User: The target is the helicase C-terminal domain of Arabidopsis thaliana DEAD-box ATP-dependent RNA helicase 22.

Target sequence: QVDALIEAVKNNNNTNTERTMVFANTVEAVEAVADILEKASIQCYRYHKNHKLDERANILADFRETGGVFVCTDAAARGVDVPNVSHVIQADFASSAVDFLHRIGRTARAGQYGTVTSLYTEANRDLVEAIREAVKMGQPVETAFSRKRGFRNKVKKRA

Starting binder: ELELDEDEVLVTVTVEYDGEEYTFTVKFNPDKVAQYYELDEVYIYAIRDLDGNIKFLIEFKDQPGIIYAVVRYENLQ

The two are predicted to dock like this:
Amino acid sequence: QVDALIEAVKNNNNTNTERTMVFANTVEAVEAVADILEKASIQCYRYHKNHKLDERANILADFRETGGVFVCTDAAARGVDVPNVSHVIQADFASSAVDFLHRIGRTARAGQYGTVTSLYTEANRDLVEAIREAVKMGQPVETAFSRKRGFRNKVKKRA
Amino acid sequence: ELELDEDEVLVTVTVEYDGEEYTFTVKFNPDKVAQYYELDEVYIYAIRDLDGNIKFLIEFKDQPGIIYAVVRYENLQ
Repeated sequence: QVDALIEAVKNNNNTNTERTMVFANTVEAVEAVADILEKASIQCYRYHKNHKLDERANILADFRETGGVFVCTDAAARGVDVPNVSHVIQADFASSAVDFLHRIGRTARAGQYGTVTSLYTEANRDLVEAIREAVKMGQPVETAFSRKRGFRNKVKKRA
Repeated sequence: ELELDEDEVLVTVTVEYDGEEYTFTVKFNPDKVAQYYELDEVYIYAIRDLDGNIKFLIEFKDQPGIIYAVVRYENLQ
């Protein structure tokens, strides 16, 4: 949701030395997110495979040095070597366990403070609940992303 | 106050929420893959990242749909 995205970025709206990463699931979503932020007067970097390699290297170097808001896909972010960021935003909820854990792993490292803000819609509610259930059962989060092991409490719950 | 089983340690988890700092103490078993805690104001999820490192995620009951990763945790006794 547009307003929730803008608020999530602004709530971590400190100096331009802060590093915020915003993940979207597709190149088109990255561009849409970046357009929304810029329309709200929030400057950001757009990072995905449609930019030339030299351009991407410059964007990354600038983000690493200056900070700011870095809007990217999971695929493009795999090659990004950025120190601990202070804030991670899931503009689209991750659709795979690897992407989910990779996004979370960008922040809150080695005793440093970090925040993950995950925006999700009605379409994601079942997945978010499956994540909660997997953890409650002591299972890896990956279990929530697999439909083949779709073990759920479909019968009466214990009191 | 908390009694520990032989495989448990105390962990203090700290998060900043709405400009305020919150601290929670939970019994943590480092041998488990995932652990869940329901406290008065929050749900806490202990999970493993891709490198096997522990991450504590916090969901405040009055802010459903937002999950905070916890930055600081001290310490396993």

Reply: All structures and changes in binding here are computational predictions, unconfirmed by measurement.

User: On binder strand 6, I66 grazes target T117 and S118, and Y68 grazes target T115 and V116. Does I66→L with Y68→E enhance affinity over the start?

Reply: No, predicted affinity is greatly diminished, with no reliable pose. Trading a ring for a charge may be costly, but the two mutations can't be separated. The start remains our template.

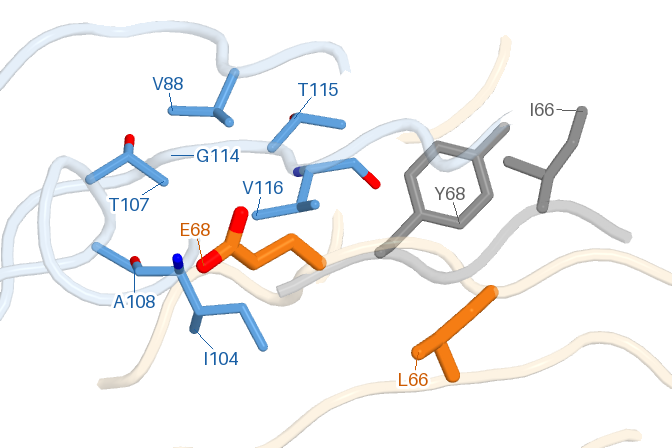
I66→L and Y68→E overlaid on the earlier pose near target T115 and V116, with old side chains gray, new ones orange and target residues blue. These views use one predicted model apiece and draw its polar contacts as dashes; the description keeps to bonds found in a majority of the models.

User: Y36, on binder strand 3, rests against target V135 and K136. Is binding impaired by Y36→N?

Reply: Yes, it's predicted to be impaired, and the pose becomes uncertain. Small, polar asparagine probably can't cover that helix surface as a ring does.

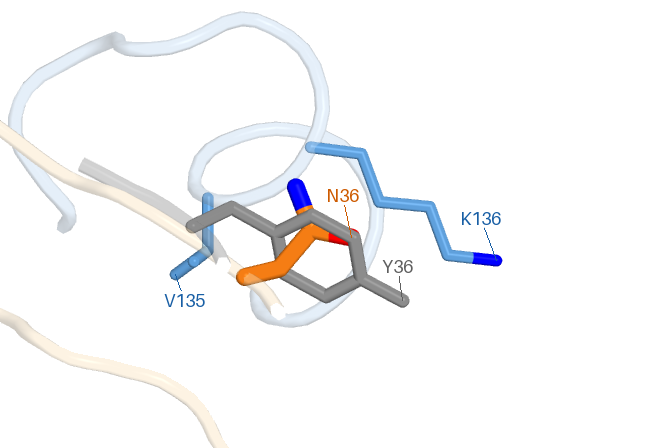
Y36→N beside target V135 and K136.

User: V15, on binder strand 1, just brushes target Y113. How's binding affected by V15→I?

Reply: It isn't, really, in the predictions. Binder R72 picks up target Y113, but isoleucine still only brushes it, so the extra carbon seems to add little. The template keeps valine.

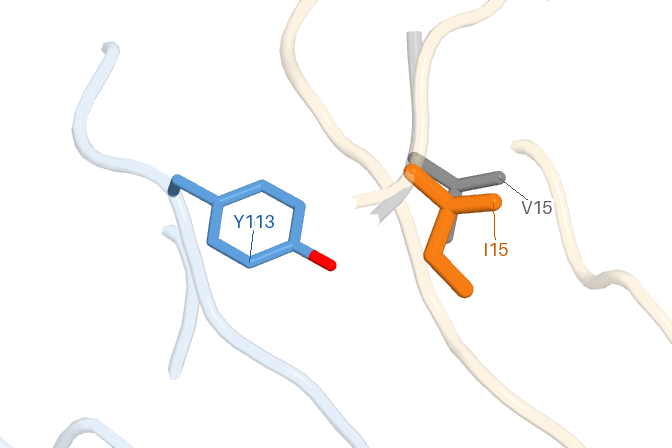
V15→I beside target Y113.

User: Binder Y36 lies on target V135 and K136, K55 on strand 5 hydrogen-bonds to target A108's backbone, and A69 on strand 6 touches target V116. I'm curious whether Y36→F, K55→L and A69→S leave the target bound more firmly.

Reply: Yes, more firmly, as modelled, making this the template. F36 keeps the ring's contacts, L55 and S69 reach target I104, and S69 pairs backbones with target V116. Binder L57 also gains target F100. Better nonpolar coverage and strand pairing may explain it, though no single mutation can be credited.

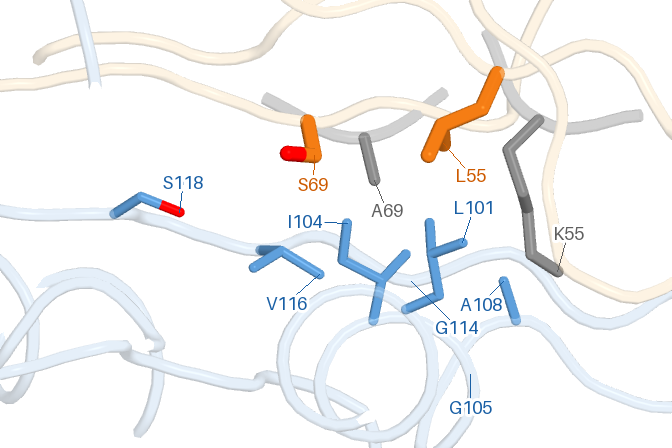
K55→L and A69→S near target I104, A108 and V116.

User: Binder Y45, on strand 4, hydrogen-bonds to target R132 and touches V135. Binder L55 covers target I104, while E59 bonds to target Y120 and salt-bridges R132. Would Y45→E, L55→E and E59→Y hurt the grip?

Reply: Yes, they should weaken it severely, and no credible pose emerges. Removing the salt bridge while putting charges against nonpolar residues is a plausible cause.

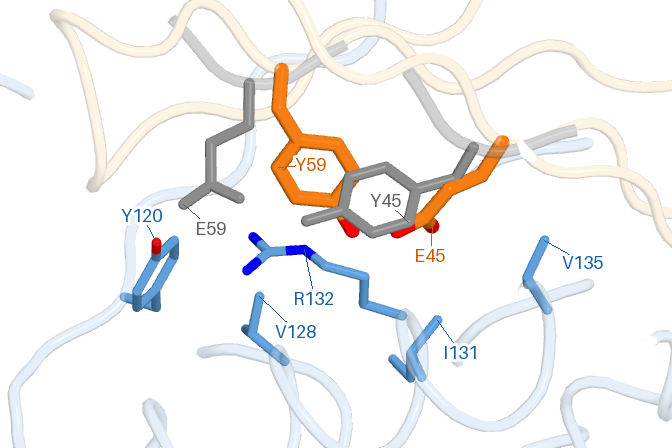
Y45→E and E59→Y near target Y120, R132 and V135.

User: Binder D49, on strand 4, skims target L101. On strand 6, I67 pairs backbones with target S118 and touches Y120, and R72 leans on target Y113. Do D49→E, I67→Y and R72→L enhance affinity?

Reply: No, computed affinity falls sharply, with no dependable pose. A bulky tyrosine might disturb the strand pairing, but it isn't tested alone.

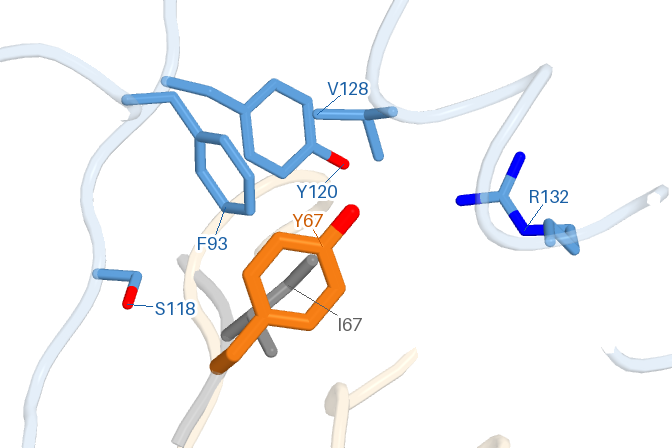
I67→Y overlaid on the earlier pose near target S118 and Y120.

User: Binder Q35, on strand 3, and D49 lightly touch target V135 and L101 respectively, and binder L55 covers target I104. Is binding impaired by Q35→F, D49→Y and L55→H?

Reply: Yes, heavily, according to the prediction, and the pose is unresolved. Three new rings may crowd the interface, and histidine is a more polar partner for target I104.

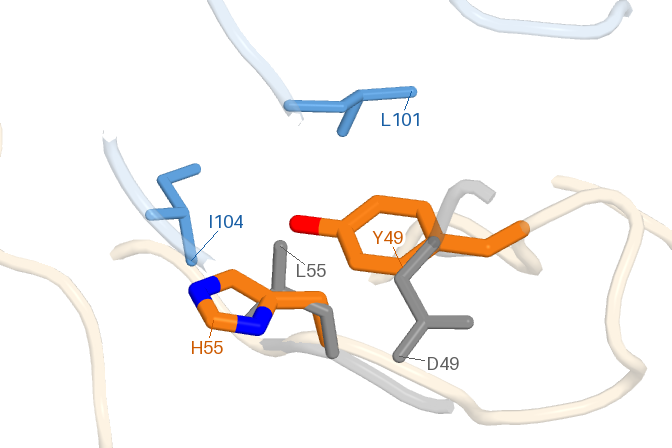
D49→Y and L55→H overlaid on the earlier pose near target L101 and I104.

User: On binder strand 6, V71 meets target A108 and R72 meets target Y113. How's binding affected by V71→Y with R72→L?

Reply: Hardly at all, as computed. Y71 adds target I104, while L72 has no lasting target contact, so gain and loss may cancel. The template stands.

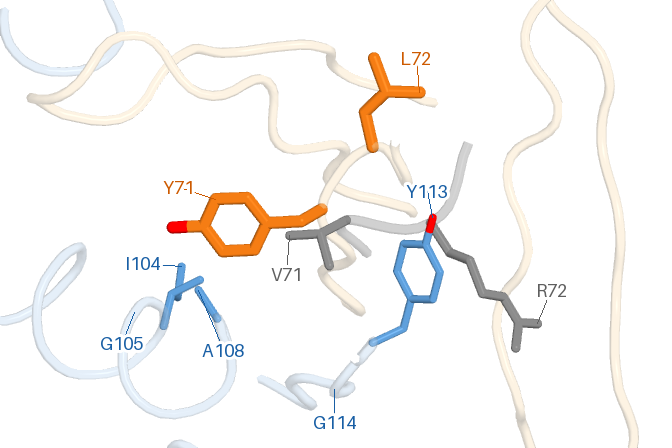
V71→Y and R72→L near target I104, A108 and Y113.

User: In binder loops, D18 sits near the like-charged target E7 and V33 touches target P140. Binder F36 lies on target V135 and K136. Do D18→R, V33→S and F36→Y leave the target bound more firmly?

Reply: No, far less firmly, the predictions say. R18 forms a salt bridge with target E7, and S33 and Y36 keep their contacts. However, the binder loses L57's contact with target F100 and two hydrogen bonds to target Y120, which may outweigh the new charge pair.

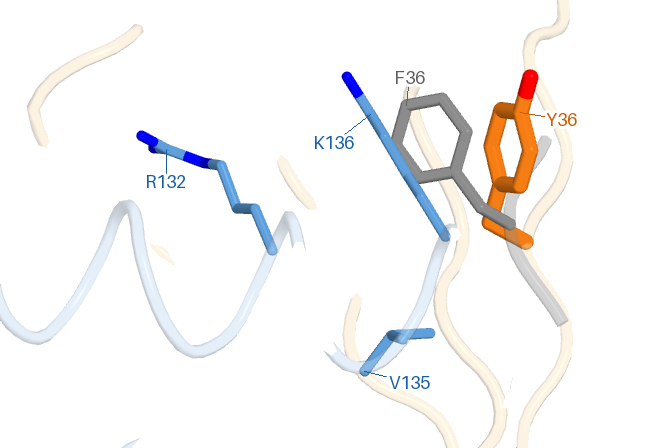
F36→Y beside target R132, V135 and K136.

User: Binder Y45 hydrogen-bonds to target R132, and binder D49 skims target L101. Would Y45→F with D49→A hurt the grip?

Reply: Yes, a large loss is expected. F45 still lies on target R132 and V135 but lacks the bonding hydroxyl, A49 makes no stable contact, and binder L57 leaves target F100. The hydroxyl may matter, though either mutation could be responsible.

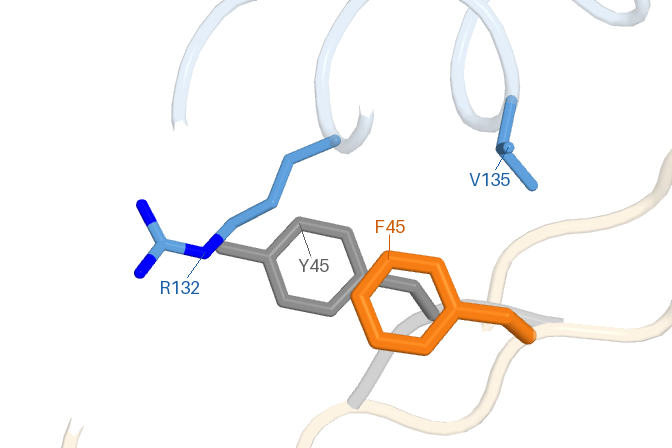
Y45→F beside target R132 and V135.

User: Binder L55 covers target I104, and binder I67 pairs with target S118 and touches Y120. Does L55→E with I67→V enhance affinity?

Reply: No, predicted affinity is much diminished, without a trustworthy pose. Glutamate beside nonpolar I104 is the likelier culprit on chemical grounds.

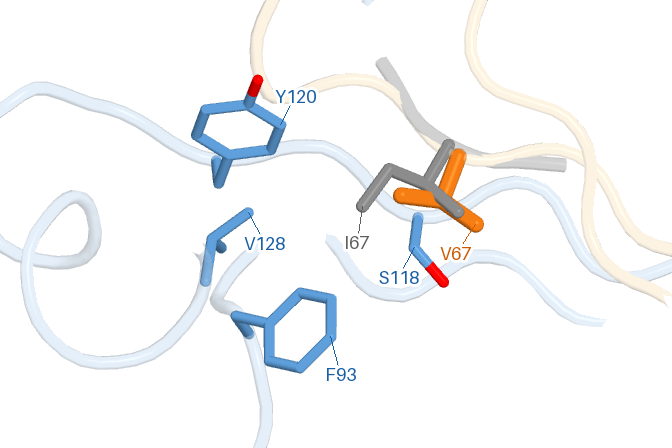
I67→V overlaid on the earlier pose near target S118 and Y120.

User: R48, on binder strand 4, only grazes target L101. Is binding impaired by R48→V?

Reply: Yes, modelled binding is impaired. Valine grazes the same residue, and binder L57 loses target F100. The contacts at 48 don't explain the drop.

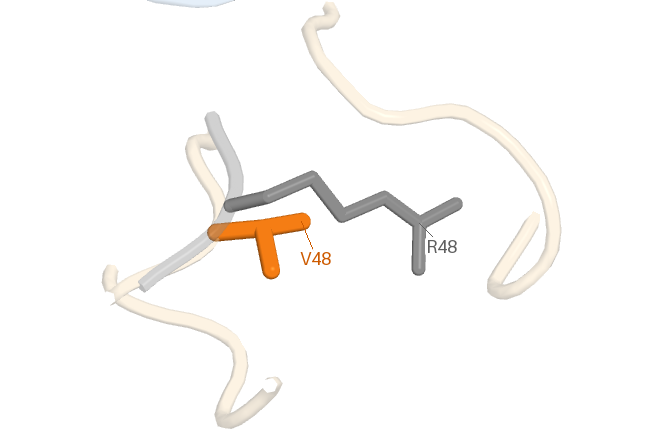
R48→V, with no target residue near enough to draw.

User: I47, on binder strand 4, touches target V141, and binder L55 covers target I104. How's binding affected by I47→V with L55→E?

Reply: Very negatively, in the prediction. V47 touches target V135 and V141, but E55 holds no contact, and binder L57 and Y68 lose target F100 and T117. Every design with E55 has fared badly, suggesting it suits this nonpolar patch poorly, though it never comes alone.

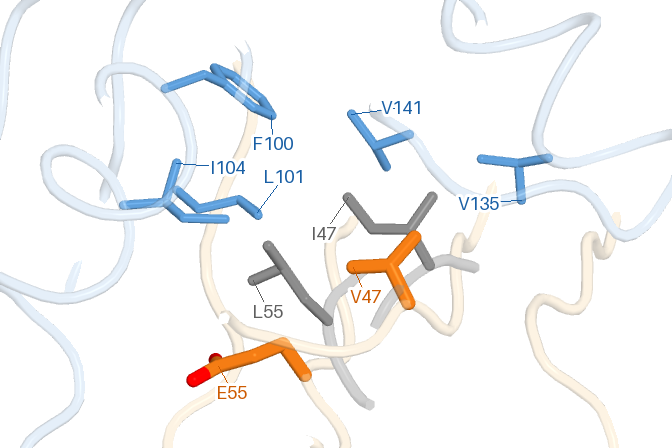
I47→V and L55→E near target I104, V135 and V141.

User: Binder V33 rests on target P140, and binder Q35 brushes target V135. Do V33→P and Q35→N leave the target bound more firmly?

Reply: No, less firmly, as computed. Both contacts persist, while binder L57 loses target F100. Proline might strain the loop, but the cause is unclear.

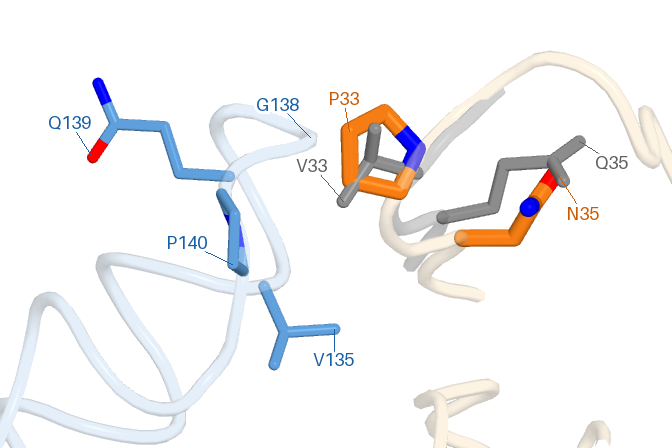
V33→P and Q35→N near target V135 and P140.

User: In the template, binder I66 lies against target L119. Would I66→L alone hurt the grip?

Reply: No, it should improve it greatly, and this becomes the template. The pose shifts: L66 touches target Y120 and takes over the backbone pairing with target S118 from binder I67. Binder V15 and E16 engage target Y113, although the L57 contact with target F100 and the E59 bond to target Y120 go. Leucine, branching farther from the backbone, seems to favor a strand alignment shifted by one residue. Its earlier poor showing came with Y68→E, on a different template.

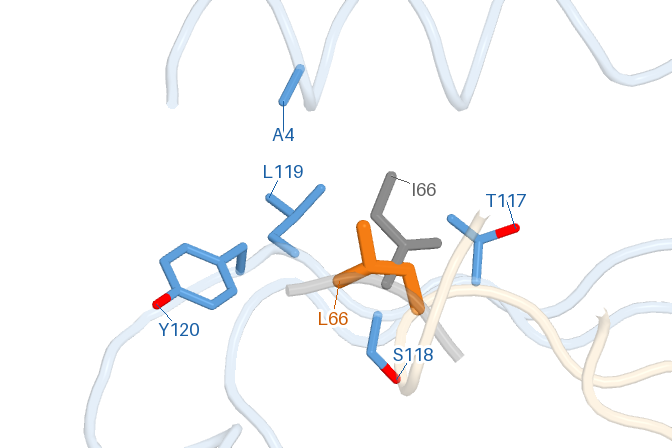
I66→L near target S118, L119 and Y120.

User: Binder R48 grazes target L101, and binder Y68 now pairs backbones with target V116. Does R48→F with Y68→K enhance affinity?

Reply: No, predicted affinity drops steeply, and the pose moves again. F48 still grazes target L101, while K68 loses the pairing and only skims target G114 through V116. Binder F36 and Y43 also leave target R132. Position 68 may tolerate charge poorly, though neither replacement there is isolated.

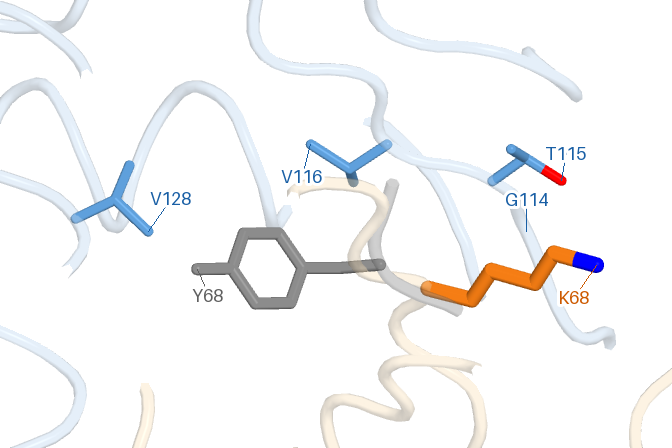
Y68→K near target G114, T115 and V116.

User: Binder I67 now lightly touches target T115 through T117, and binder S69 grazes target G114. Is binding impaired by I67→V with S69→Y?

Reply: Not at all; it's predicted to be enhanced, so both join the template. V67 settles on target T115 and T117, Y69 on target Y113 and T115, and binder Y68 gains target F100. Together they probably cover the target strand more fully. Unlike the earlier I67→V design, this one has L55 and the shifted pose.

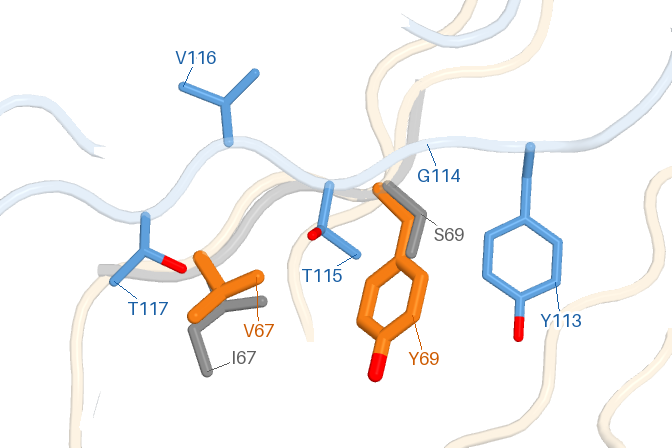
I67→V and S69→Y near target Y113, T115 and T117.

User: L50, in a binder loop, touches target V98, L101 and H102, and binder Y69 lies on target Y113 and T115. How's binding affected by L50→I with Y69→F?

Reply: It isn't, really, as modelled. Both keep their partners, though binder V67 loses target T115. Nonpolar bulk seems to matter more here than exact branching or the hydroxyl. The template is unchanged.

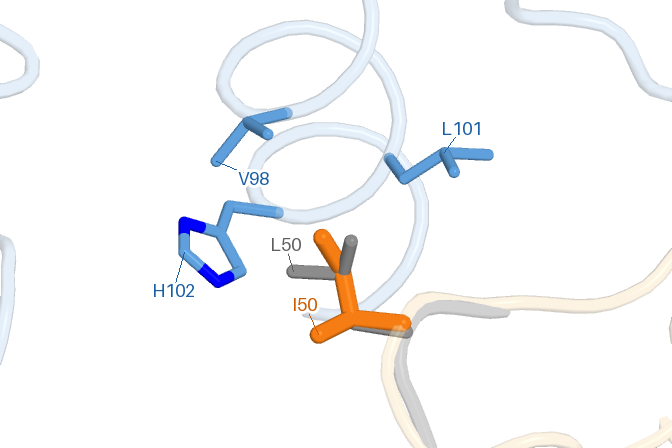
L50→I near target V98, L101 and H102.

User: Which design comes out best, and what does this target want?

Reply: The best carries Y36→F, K55→L, I66→L, I67→V and A69→Y. It is predicted to bind far better than the start, with a confidently modelled interface.

Its sequence: ELELDEDEVLVTVTVEYDGEEYTFTVKFNPDKVAQFYELDEVYIYAIRDLDGNILFLIEFKDQPGLVYYVVRYENLQ

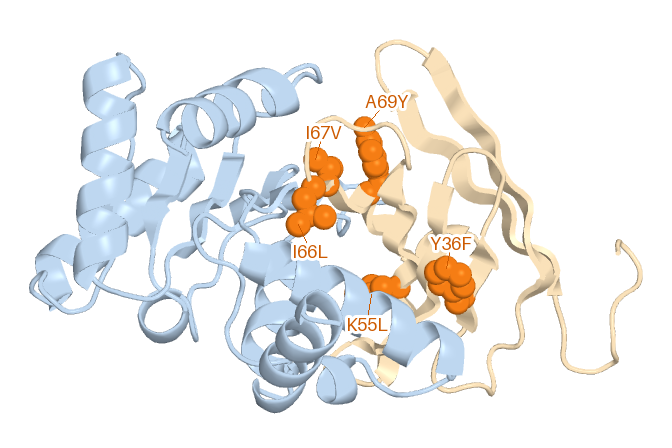
The final complex, with the target pale blue, the binder pale orange and side chains that differ from the start as orange spheres.

The predictions favor a binder strand that extends the target's sheet, with L66, Y68 and V70 pairing backbones with target S118, V116 and G114. Leucine at 66 is the clearest single gain. Alongside it, they favor valine at 67 and rings at 68 and 69, against target F100 and Y113 respectively.

On the target's helices, they favor nonpolar side chains: binder 50 on target V98 and L101, binder 55 and 57 on target I104, and a ring at binder 36 with isoleucine at 47 around target V135. Target R132 is met by binder Y45's hydroxyl and E59's charge.

They disfavor asparagine at binder 36 and valine at 48. Less certainly, since these changes come in combinations, they argue against glutamate at 55, charge at 68, replacing D49 and removing the polar partners of target R132.